# Mutating an antibody against a bacterial restriction endonuclease

The target was a bacterial restriction endonuclease, possibly a single domain of it: MQELVSGILKGMGYKTLISPKGADRGKDIIASPDGLGLENPKIMVEVKHRTNTTMGSQEIRSFLGGLRSGDKGLYVSTGGYSKDARYEAERANIPITLIDLEMLVRLIIQHYDNFDSDTRALIPLKKIYWPV

The starting antibody Fv, with each chain numbered sequentially: VH: QVQLVQSGAEVVKPGASVKVSCKASGYDILPDTIHWVRQAPGQGLEWIGSILALFDAANYAQKFQGRATLTVDTSISTAYMELSRLRSDDTAVYYCTRKETDLRPSYYVWGKGTTVTVSS VL: DIVMTQTPLSLSVTPGQPASISCKSSQSLLRSNGITNLSWYLQKPGQSPQSLIYKVSNRASGVPDRFSGSGSGTDFTLKISRVEAEDVGVYYCGQERLHSLTFGSGTKVEIK

The two are predicted to dock like this:
């Protein structure tokens, strides 16, 4: 999942760095125009692939706690978000966007043509299905 | 099907600025890239730039760099194109366009266009 | 920048006869990922452009099978097997690369 999200961000025109195993700061991916995180905006990404588990406000607060002024947050949860999680994101002082499974599929379709071959191999377009 | 609804015709003086809107009512444009394209009377299509709504990140054709400003307001699913220091050769129809992301094949959907007339 | 060259600039066709439009790019449109984002658009009189063909040869939804696209690399062709009155307008080829669009100069198709 992290490799797929990284590939999507690359297809959107960003360079990415996937955090090594044991990301204690709650960030799985760093995306930026330069790929080093030195240019703004630095996009800090968390990925949760738990289809039966919604993310609550605690998960969102924990992620926000690791961000700095000038950062943008991107949280991806295939299990979605509680109302409290969405409220926490809306009131945050640092911009954060919450991506659920439906939105993730839309990002894949919209940017698929710009994916590199490795990313396209992870999810062939002919196998993509819309949420019902 | 979601349609792109553009703001109405504008008549402006040389040296002024114009801001055109493009709204996708009832649709979240967050995953989209919105392109802006213009067409002068009797002329072909000319790309102005694009904006990636998720990150509010714009790219411009070199000709428009420094004069065009693209923005989005995702809370109302609306993209904006502002063009400054207008000249008579900026008179054109201005279109927004995006890729269709529903179950249909990946191709562009176009707004109806906004006529901008730079009068002197 | 990529330059897209269309020929002819104007085409007058007897109804029911075929038409062919050429589009050439200044650089290969084949990307390292195997994608070629070459599209064809029709702008009917008084209307916005509308998609006809995407990725060289795929018809957009609702486009009749009398329209076909072909080509590779730098050379592309749109064919209309039997021109009908509703096909009148200006045809553009276009390409997308890294979120930018580039268009050909257009081919006006008229009925004799």
């Amino acid at each position: 999942m992290q490799e797929l999200v990284s590939g999507i961000l690359k297809g959107m025109g960003y360079k990415t760095l996937i955090s090594p195993k044991g990301a204690d700061r709650g960030k799985d991916i760093i995306a930026s125009p330069d790929g080093l995180g030195l240019e703004n905006p630095k996009i800090m990404v968390e990925v949760k692939h738990r289809t039966n588990t919604t993310m609550g406000s605690q998960e969102i607060r924990s992620f926000l706690g690791g961000l700095r002024s000038g950062d943008k947050g991107l949280y991806v949860s295939t299990g979605g978000y509680s109302k409290d999680a969405r409220y926490e994101a809306e009131r945050a002082n640092i911009p954060i966007t919450l991506i659920d499974l439906e939105m993730l599929v839309r990002l894949i379709i919209q940017h698929y043509d710009n994916f590199d071959s490795d990313t396209r191999a992870l999810i062939p377009l002919k196998k993509i299905y819309w949420p019902v | 099907q979601v349609q792109l609804v553009q703001s109405g015709a504008e008549v402006v003086k040389p040296g002024a600025s114009v801001k055109v809107s493009c709204k996708a009512s009832g649709y979240d444009i967050l995953p989209d890239t919105i392109h802006w394209v213009r067409q002068a009377p009797g002329q072909g299509l000319e790309w102005i730039g694009s904006i990636l709504a998720l990150f509010d990140a714009a790219n411009y054709a070199q000709k428009f760099q420094g004069r065009a400003t693209l923005t989005v307001d995702t809370s109302i699913s609306t993209a904006y194109m502002e063009l400054s220091r207008l000249r008579s050769d900026d008179t054109a129809v201005y279109y927004c366009t995006r890729k269709e992301t529903d179950l249909r094949p990946s191709y562009y959907v176009w707004g109806k266009g906004t006529t901008v007339t730079v009068s002197s | 920048d990529i330059v897209m060259t269309q020929t002819p600039l104007s085409l007058s066709v007897t109804p029911g006869q075929p038409a062919s439009i050429s589009c050439k790019s200044s650089q290969s449109l084949l990307r390292s990922n195997g994608i070629t984002n070459l599209s064809w658009y029709l702008q009917k009189p008084g209307q916005s452009p509308q998609s006809l063909i995407y990725k060289v040869s795929n018809r957009a939804s609702g486009v009749p099978d009398r329209f076909s696209g072909s080509g590779s690399g730098t050379d592309f062709t749109l064919k209309i097997s039997r021109v009908e009155a509703e096909d009148v307008g200006v045809y553009y080829c276009g390409q997308e690369r890294l979120h930018s669009l580039t268009f050909g100069s257009g081919t006006k198709v008229e009925i004799k």

All structures and binding effects described here were computed by a predictive model rather than measured.

## Round 1

Threonine in place of heavy-chain Tyr27, with histidine in place of heavy-chain Leu54, made predicted binding far weaker than the starting design's. Tyr27 had hydrogen-bonded to target Arg106, and Leu54 had nestled among target Met12, Leu74, Thr97 and Leu107. Polar histidine may suit that greasy patch poorly, but the mutant could not be placed reliably, and neither mutation could be blamed alone.

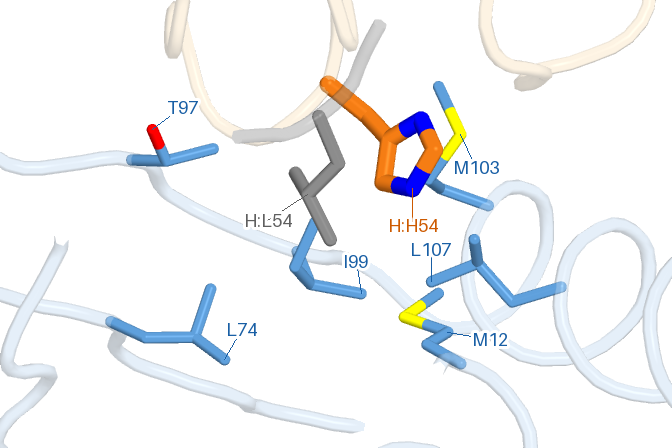
Histidine (orange) in place of heavy-chain Leu54 (gray), with target residues including Met12, Leu74 and Leu107 in blue. Throughout, dashed lines are the polar contacts of just the one model drawn; the text counts only contacts that most of the models share.

## Round 2

Phenylalanine in place of heavy-chain Leu52, in CDR-H2, was predicted to be deleterious, so the starting design remained the running best. The ring kept leucine's contact with target Met12 and reached target His111, but heavy-chain Tyr27 let go of target Arg106. The added bulk may have shifted the fit.

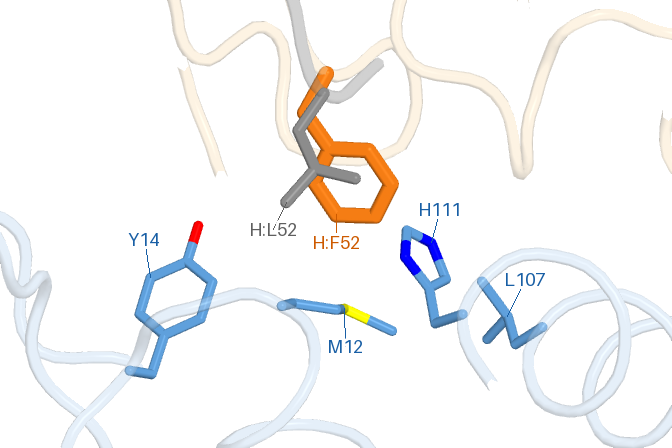
Phenylalanine in place of heavy-chain Leu52, with target Met12 and His111.

## Round 3

With valine in place of heavy-chain Thr101, in CDR-H3, predicted binding improved, giving a new running best. Threonine had rested against target Gln110, whereas valine also reached Ile109 on the same helix. Exchanging a hydroxyl for a methyl group probably suited this nonpolar neighbour while preserving the side chain's shape.

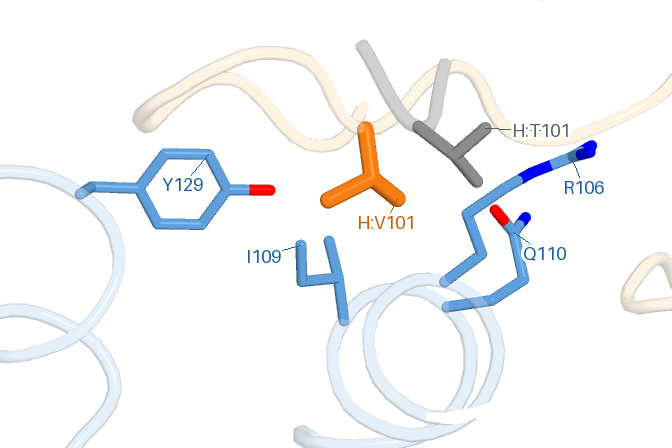
Valine in place of heavy-chain Thr101, with target Ile109 and Gln110.

## Round 4

Proline in place of light-chain Leu98, in CDR-L3, was predicted to be beneficial and was carried forward. Leucine had touched target Met12, Gly13 and Asn114. Proline kept the latter two, and neighbouring light-chain His99 settled against target Gly13. Because proline restricts the backbone, it may have steadied a useful loop shape.

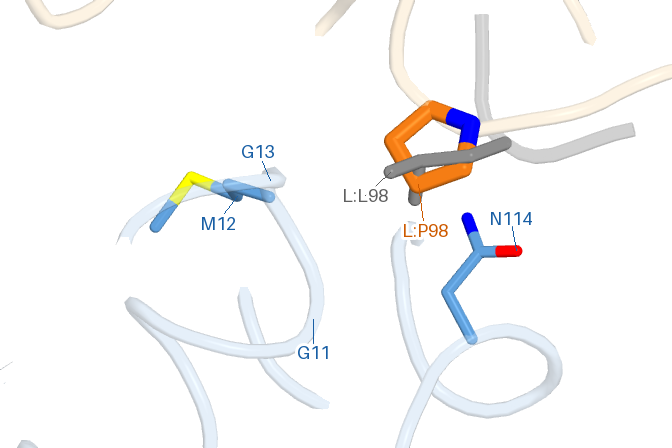
Proline in place of light-chain Leu98, with target Met12, Gly13 and Asn114.

## Round 5

Glycine in place of heavy-chain Asp28, in CDR-H1, reduced predicted binding and was dropped. A backbone hydrogen bond with target Arg106 gave way to a glancing contact. Glycine's flexibility may have loosened the loop, since even backbone bonds can depend on the side chain.

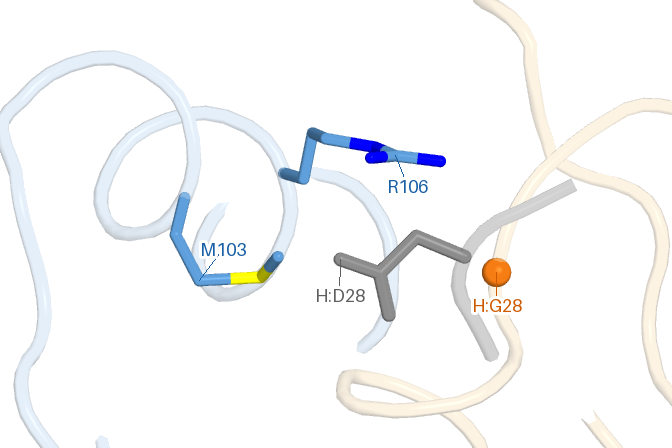
Glycine in place of heavy-chain Asp28, with target Met103 and Arg106.

## Round 6

A design with glutamate in place of heavy-chain Arg104 and phenylalanine in place of light-chain Asn37 was predicted to bind more tightly and became the running best. In CDR-L1, asparagine had only grazed target Asp113 and Asn114, whereas the ring lay against Asp113. Neither residue at heavy-chain position 104 touched the target steadily. Better filling of space was one plausible cause, but the charge reversal could also have acted at a distance.

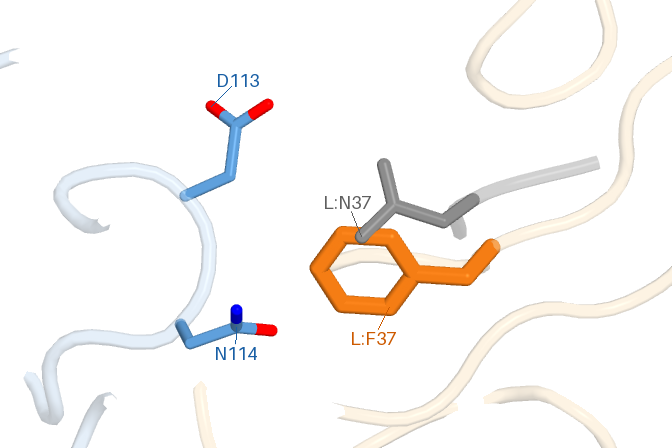
Phenylalanine in place of light-chain Asn37, with target Asp113 and Asn114.

## Round 7

Glutamine in place of heavy-chain Pro31 was predicted to be strongly deleterious and was discarded. Proline had sat against Met103, Arg106 and Leu107 of a target helix, with a backbone hydrogen bond to His111. Glutamine bonded to the backbone of target Met103 but lost Arg106 and His111. Heavy-chain Tyr27 and Asp28 also lost their hydrogen bonds to target Arg106, suggesting that proline had organised CDR-H1.

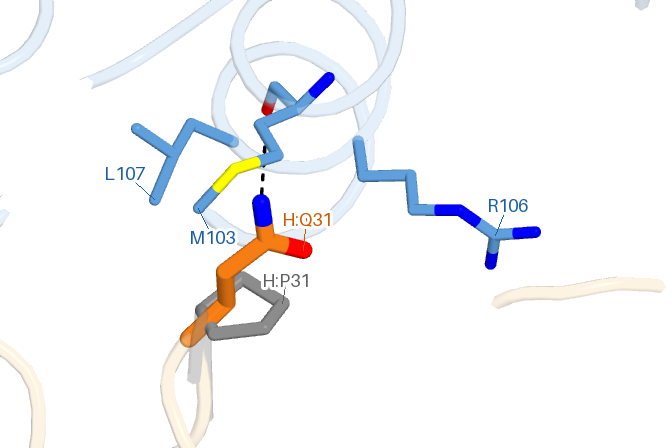
Glutamine in place of heavy-chain Pro31, with target Met103, Arg106 and Leu107.

## Round 8

Glutamate in place of heavy-chain Tyr27, together with tyrosine in place of light-chain Pro98, left predicted binding far weaker than the running best's. Glutamate traded the ring's packing and hydrogen bond with target Arg106 for a salt bridge. The light-chain tyrosine found no lasting contact where proline had met target Met12 and Gly13. Either mutation, or both, could have been responsible.

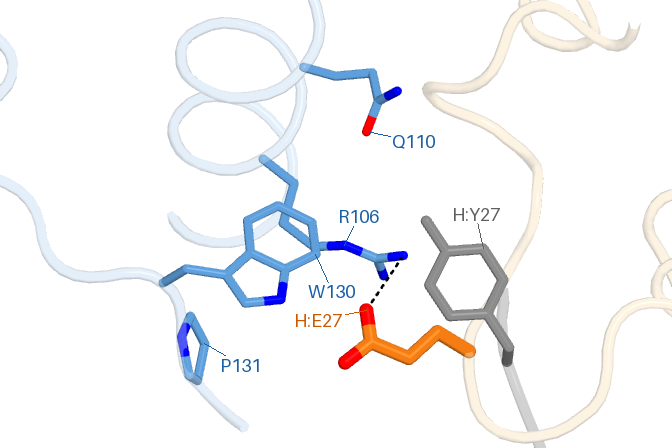
Glutamate in place of heavy-chain Tyr27, with target Arg106 and Gln110.

## Round 9

With tyrosine in place of heavy-chain Leu30 and glycine in place of heavy-chain Ser106, the antibody was predicted to bind more weakly, and neither was kept. Tyrosine touched target Thr97 and Met103 as leucine had, while glycine gave up a faint contact with target Asp113. CDR-H1 rearranged its contacts around target Arg106, perhaps to accommodate the ring, though the two effects were not separated.

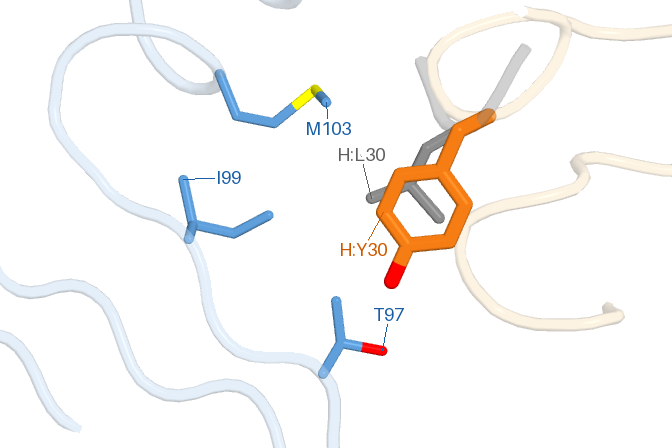
Tyrosine in place of heavy-chain Leu30, with target Thr97 and Met103.

## Round 10

Phenylalanine in place of heavy-chain Leu54, paired with isoleucine in place of light-chain Lys55, greatly reduced predicted binding, so the running best stood. The ring reached beyond target Met12 and Leu107 to Leu74 and Ile99, but a backbone hydrogen bond to target Thr97 vanished. Isoleucine, in CDR-L2, could not replace lysine's salt bridge to target Asp113. These polar losses may have outweighed the extra packing.

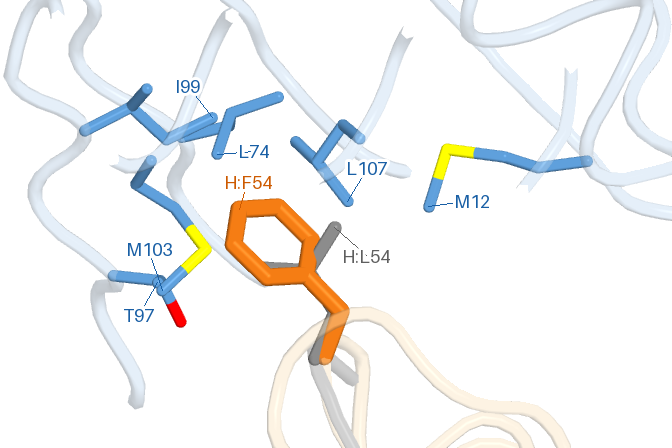
Phenylalanine in place of heavy-chain Leu54, with target Met12, Leu74, Thr97 and Ile99.

## Round 11

Tyrosine in place of heavy-chain Leu52 gave weaker predicted binding and was set aside. It retained contact with target Met12 and Tyr14 and added a hydrogen bond to the Met12 backbone. However, heavy-chain Lys99 lost its salt bridge to target Asp113, and heavy-chain Tyr27 its hydrogen bond to target Arg106. The local gain apparently carried a cost elsewhere.

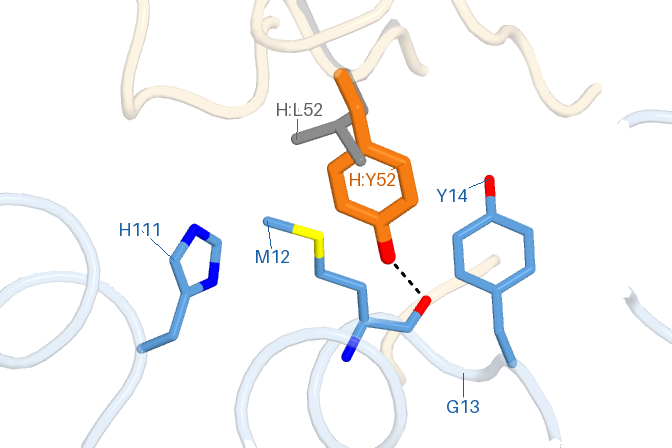
Tyrosine in place of heavy-chain Leu52, with target Met12 and Tyr14.

## Round 12

Leucine in place of heavy-chain Ser106 was predicted to be roughly neutral and was not adopted. Serine had merely brushed target Asp113, and leucine made no consistent contact, so this CDR-H3 position probably contributed little directly.

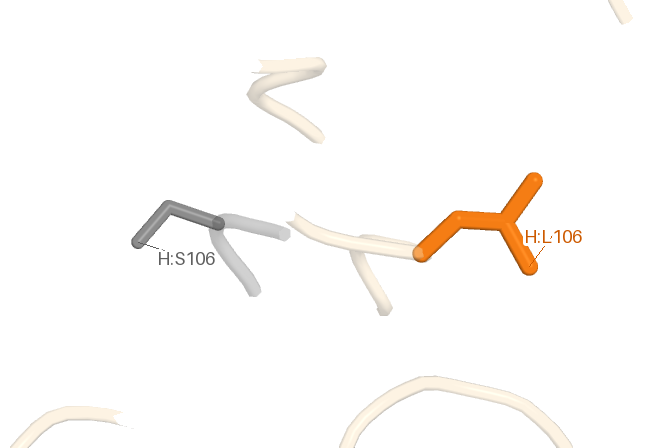
Leucine in place of heavy-chain Ser106, with the earlier binder overlaid on the new pose and no target residue near enough to draw.

## Round 13

With methionine in place of heavy-chain Phe55, the design was predicted to bind much more weakly and was discarded. The ring had contacted a hydrophobic cluster of target Leu9, Met12, Tyr14, Ile43 and Leu74. Methionine preserved the backbone hydrogen bond to target Lys72 but lost Leu9 and Met12. A slender, flexible side chain seemingly could not fill the space of a broad ring.

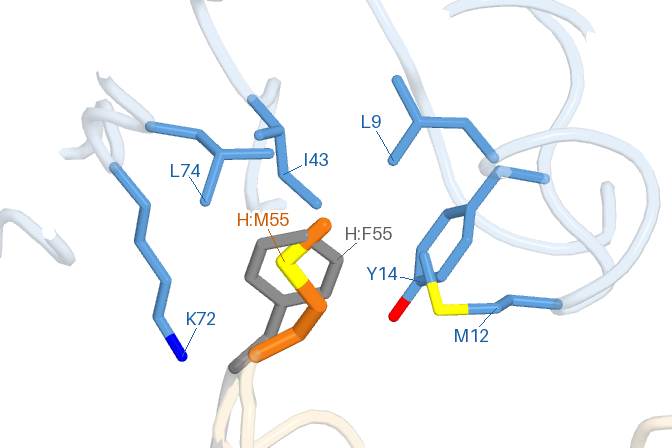
Methionine in place of heavy-chain Phe55, with target Leu9, Met12, Tyr14, Ile43 and Leu74.

## Round 14

Isoleucine in place of heavy-chain Leu54 left predicted binding essentially unchanged, and leucine stayed. The isomer kept the backbone hydrogen bond to target Thr97 and the contact with Leu107, while exchanging packing against target Met12 for Thr97 and Ile99. This looked like an even trade.

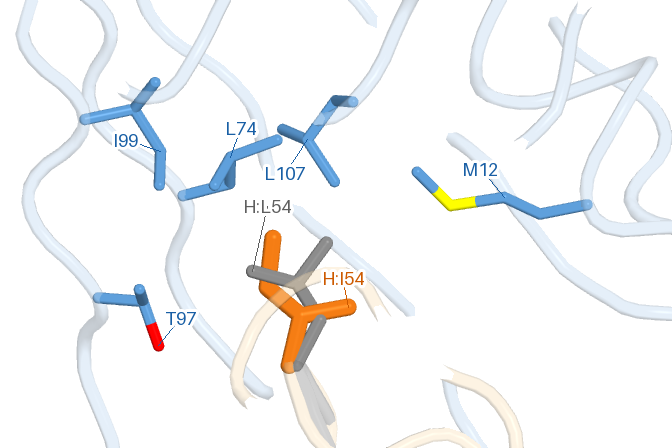
Isoleucine in place of heavy-chain Leu54, with target Met12, Thr97, Ile99 and Leu107.

## Round 15

Phenylalanine in place of heavy-chain Leu52, now tried on the current running best, again reduced predicted binding and was dropped. Both side chains touched target Met12 and Tyr14, so local contacts did not explain the result. As with both earlier aromatic substitutions here, heavy-chain Tyr27 lost its hydrogen bond to target Arg106, hinting at a wider shift.

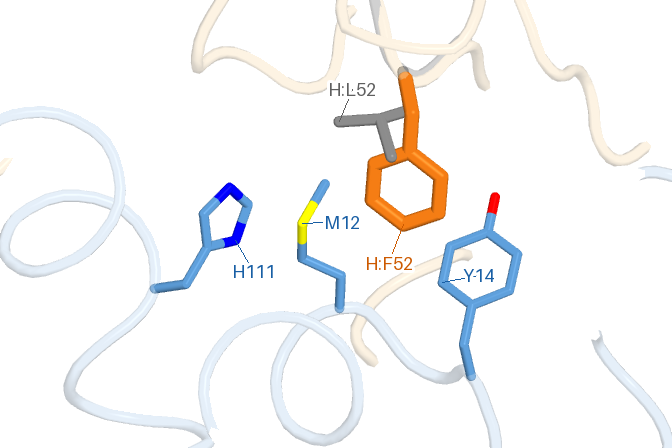
Phenylalanine in place of heavy-chain Leu52, with target Met12, Tyr14 and His111.

## Round 16

Phenylalanine in place of heavy-chain Leu30 was predicted to be deleterious and was not retained. It added target Ile99 to leucine's contacts with Thr97 and Met103. Meanwhile, heavy-chain Tyr27 switched its hydrogen bond from target Arg106 to Gln110, and light-chain Ile35 and Lys55 stopped packing against target Asp113. The larger ring may have nudged the antibody out of position.

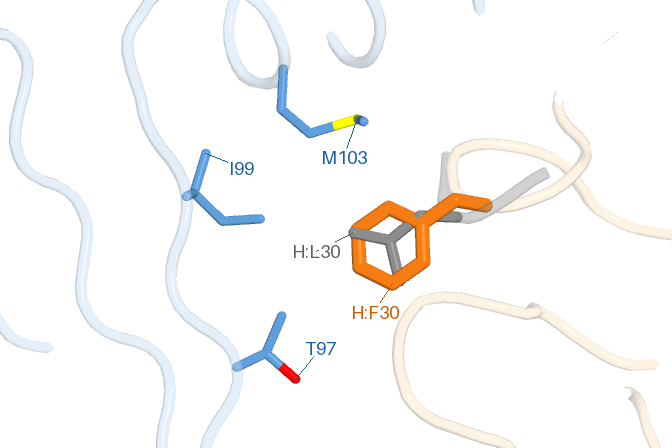
Phenylalanine in place of heavy-chain Leu30, with target Thr97, Ile99 and Met103.

## The resulting design

The overall best was the design from round 6: VH: QVQLVQSGAEVVKPGASVKVSCKASGYDILPDTIHWVRQAPGQGLEWIGSILALFDAANYAQKFQGRATLTVDTSISTAYMELSRLRSDDTAVYYCTRKEVDLEPSYYVWGKGTTVTVSS VL: DIVMTQTPLSLSVTPGQPASISCKSSQSLLRSNGITFLSWYLQKPGQSPQSLIYKVSNRASGVPDRFSGSGSGTDFTLKISRVEAEDVGVYYCGQERPHSLTFGSGTKVEIK

It carried valine in place of Thr101 and glutamate in place of Arg104 in the heavy chain, and phenylalanine in place of Asn37 and proline in place of Leu98 in the light chain. Its interface was confidently modelled, and it was predicted to bind far more tightly than the starting design.

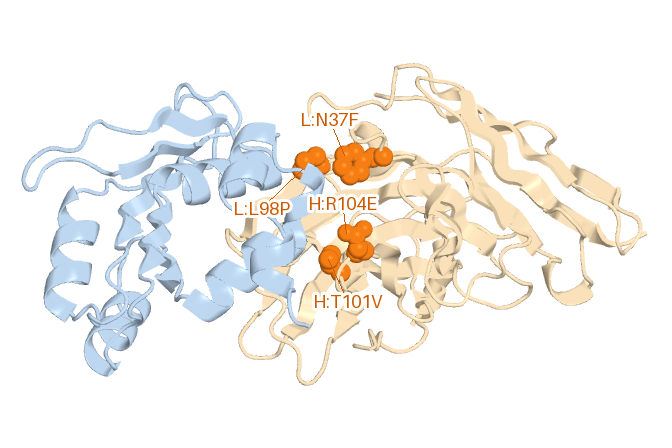
The final complex, with the target pale blue, the binder pale orange and the mutated side chains as orange spheres.

## What the predictions favored

Against the target's hydrophobic patch around Met12, the predictions favored an aromatic ring at heavy-chain position 55, supported by leucine at 52 and leucine or isoleucine at 54. Along the target helix from Met103 to His111, they favored heavy-chain Pro31, Asp28 over glycine, and a small nonpolar valine at 101, with Tyr27 hydrogen-bonded to target Arg106.

In the best model, target Asp113 paired with the positive charges of heavy-chain Lys99 and light-chain Lys55, with light-chain Phe37 alongside, although none of these positions was tested alone. Near target Gly13, proline was preferred at light-chain position 98.

The predictions argued against aromatic rings at heavy-chain positions 30 and 52, a more flexible CDR-H1, and a slimmer side chain at heavy-chain position 55. They also warned against judging a mutation by its new contacts alone, since local gains often coincided with losses at target Arg106 or Asp113.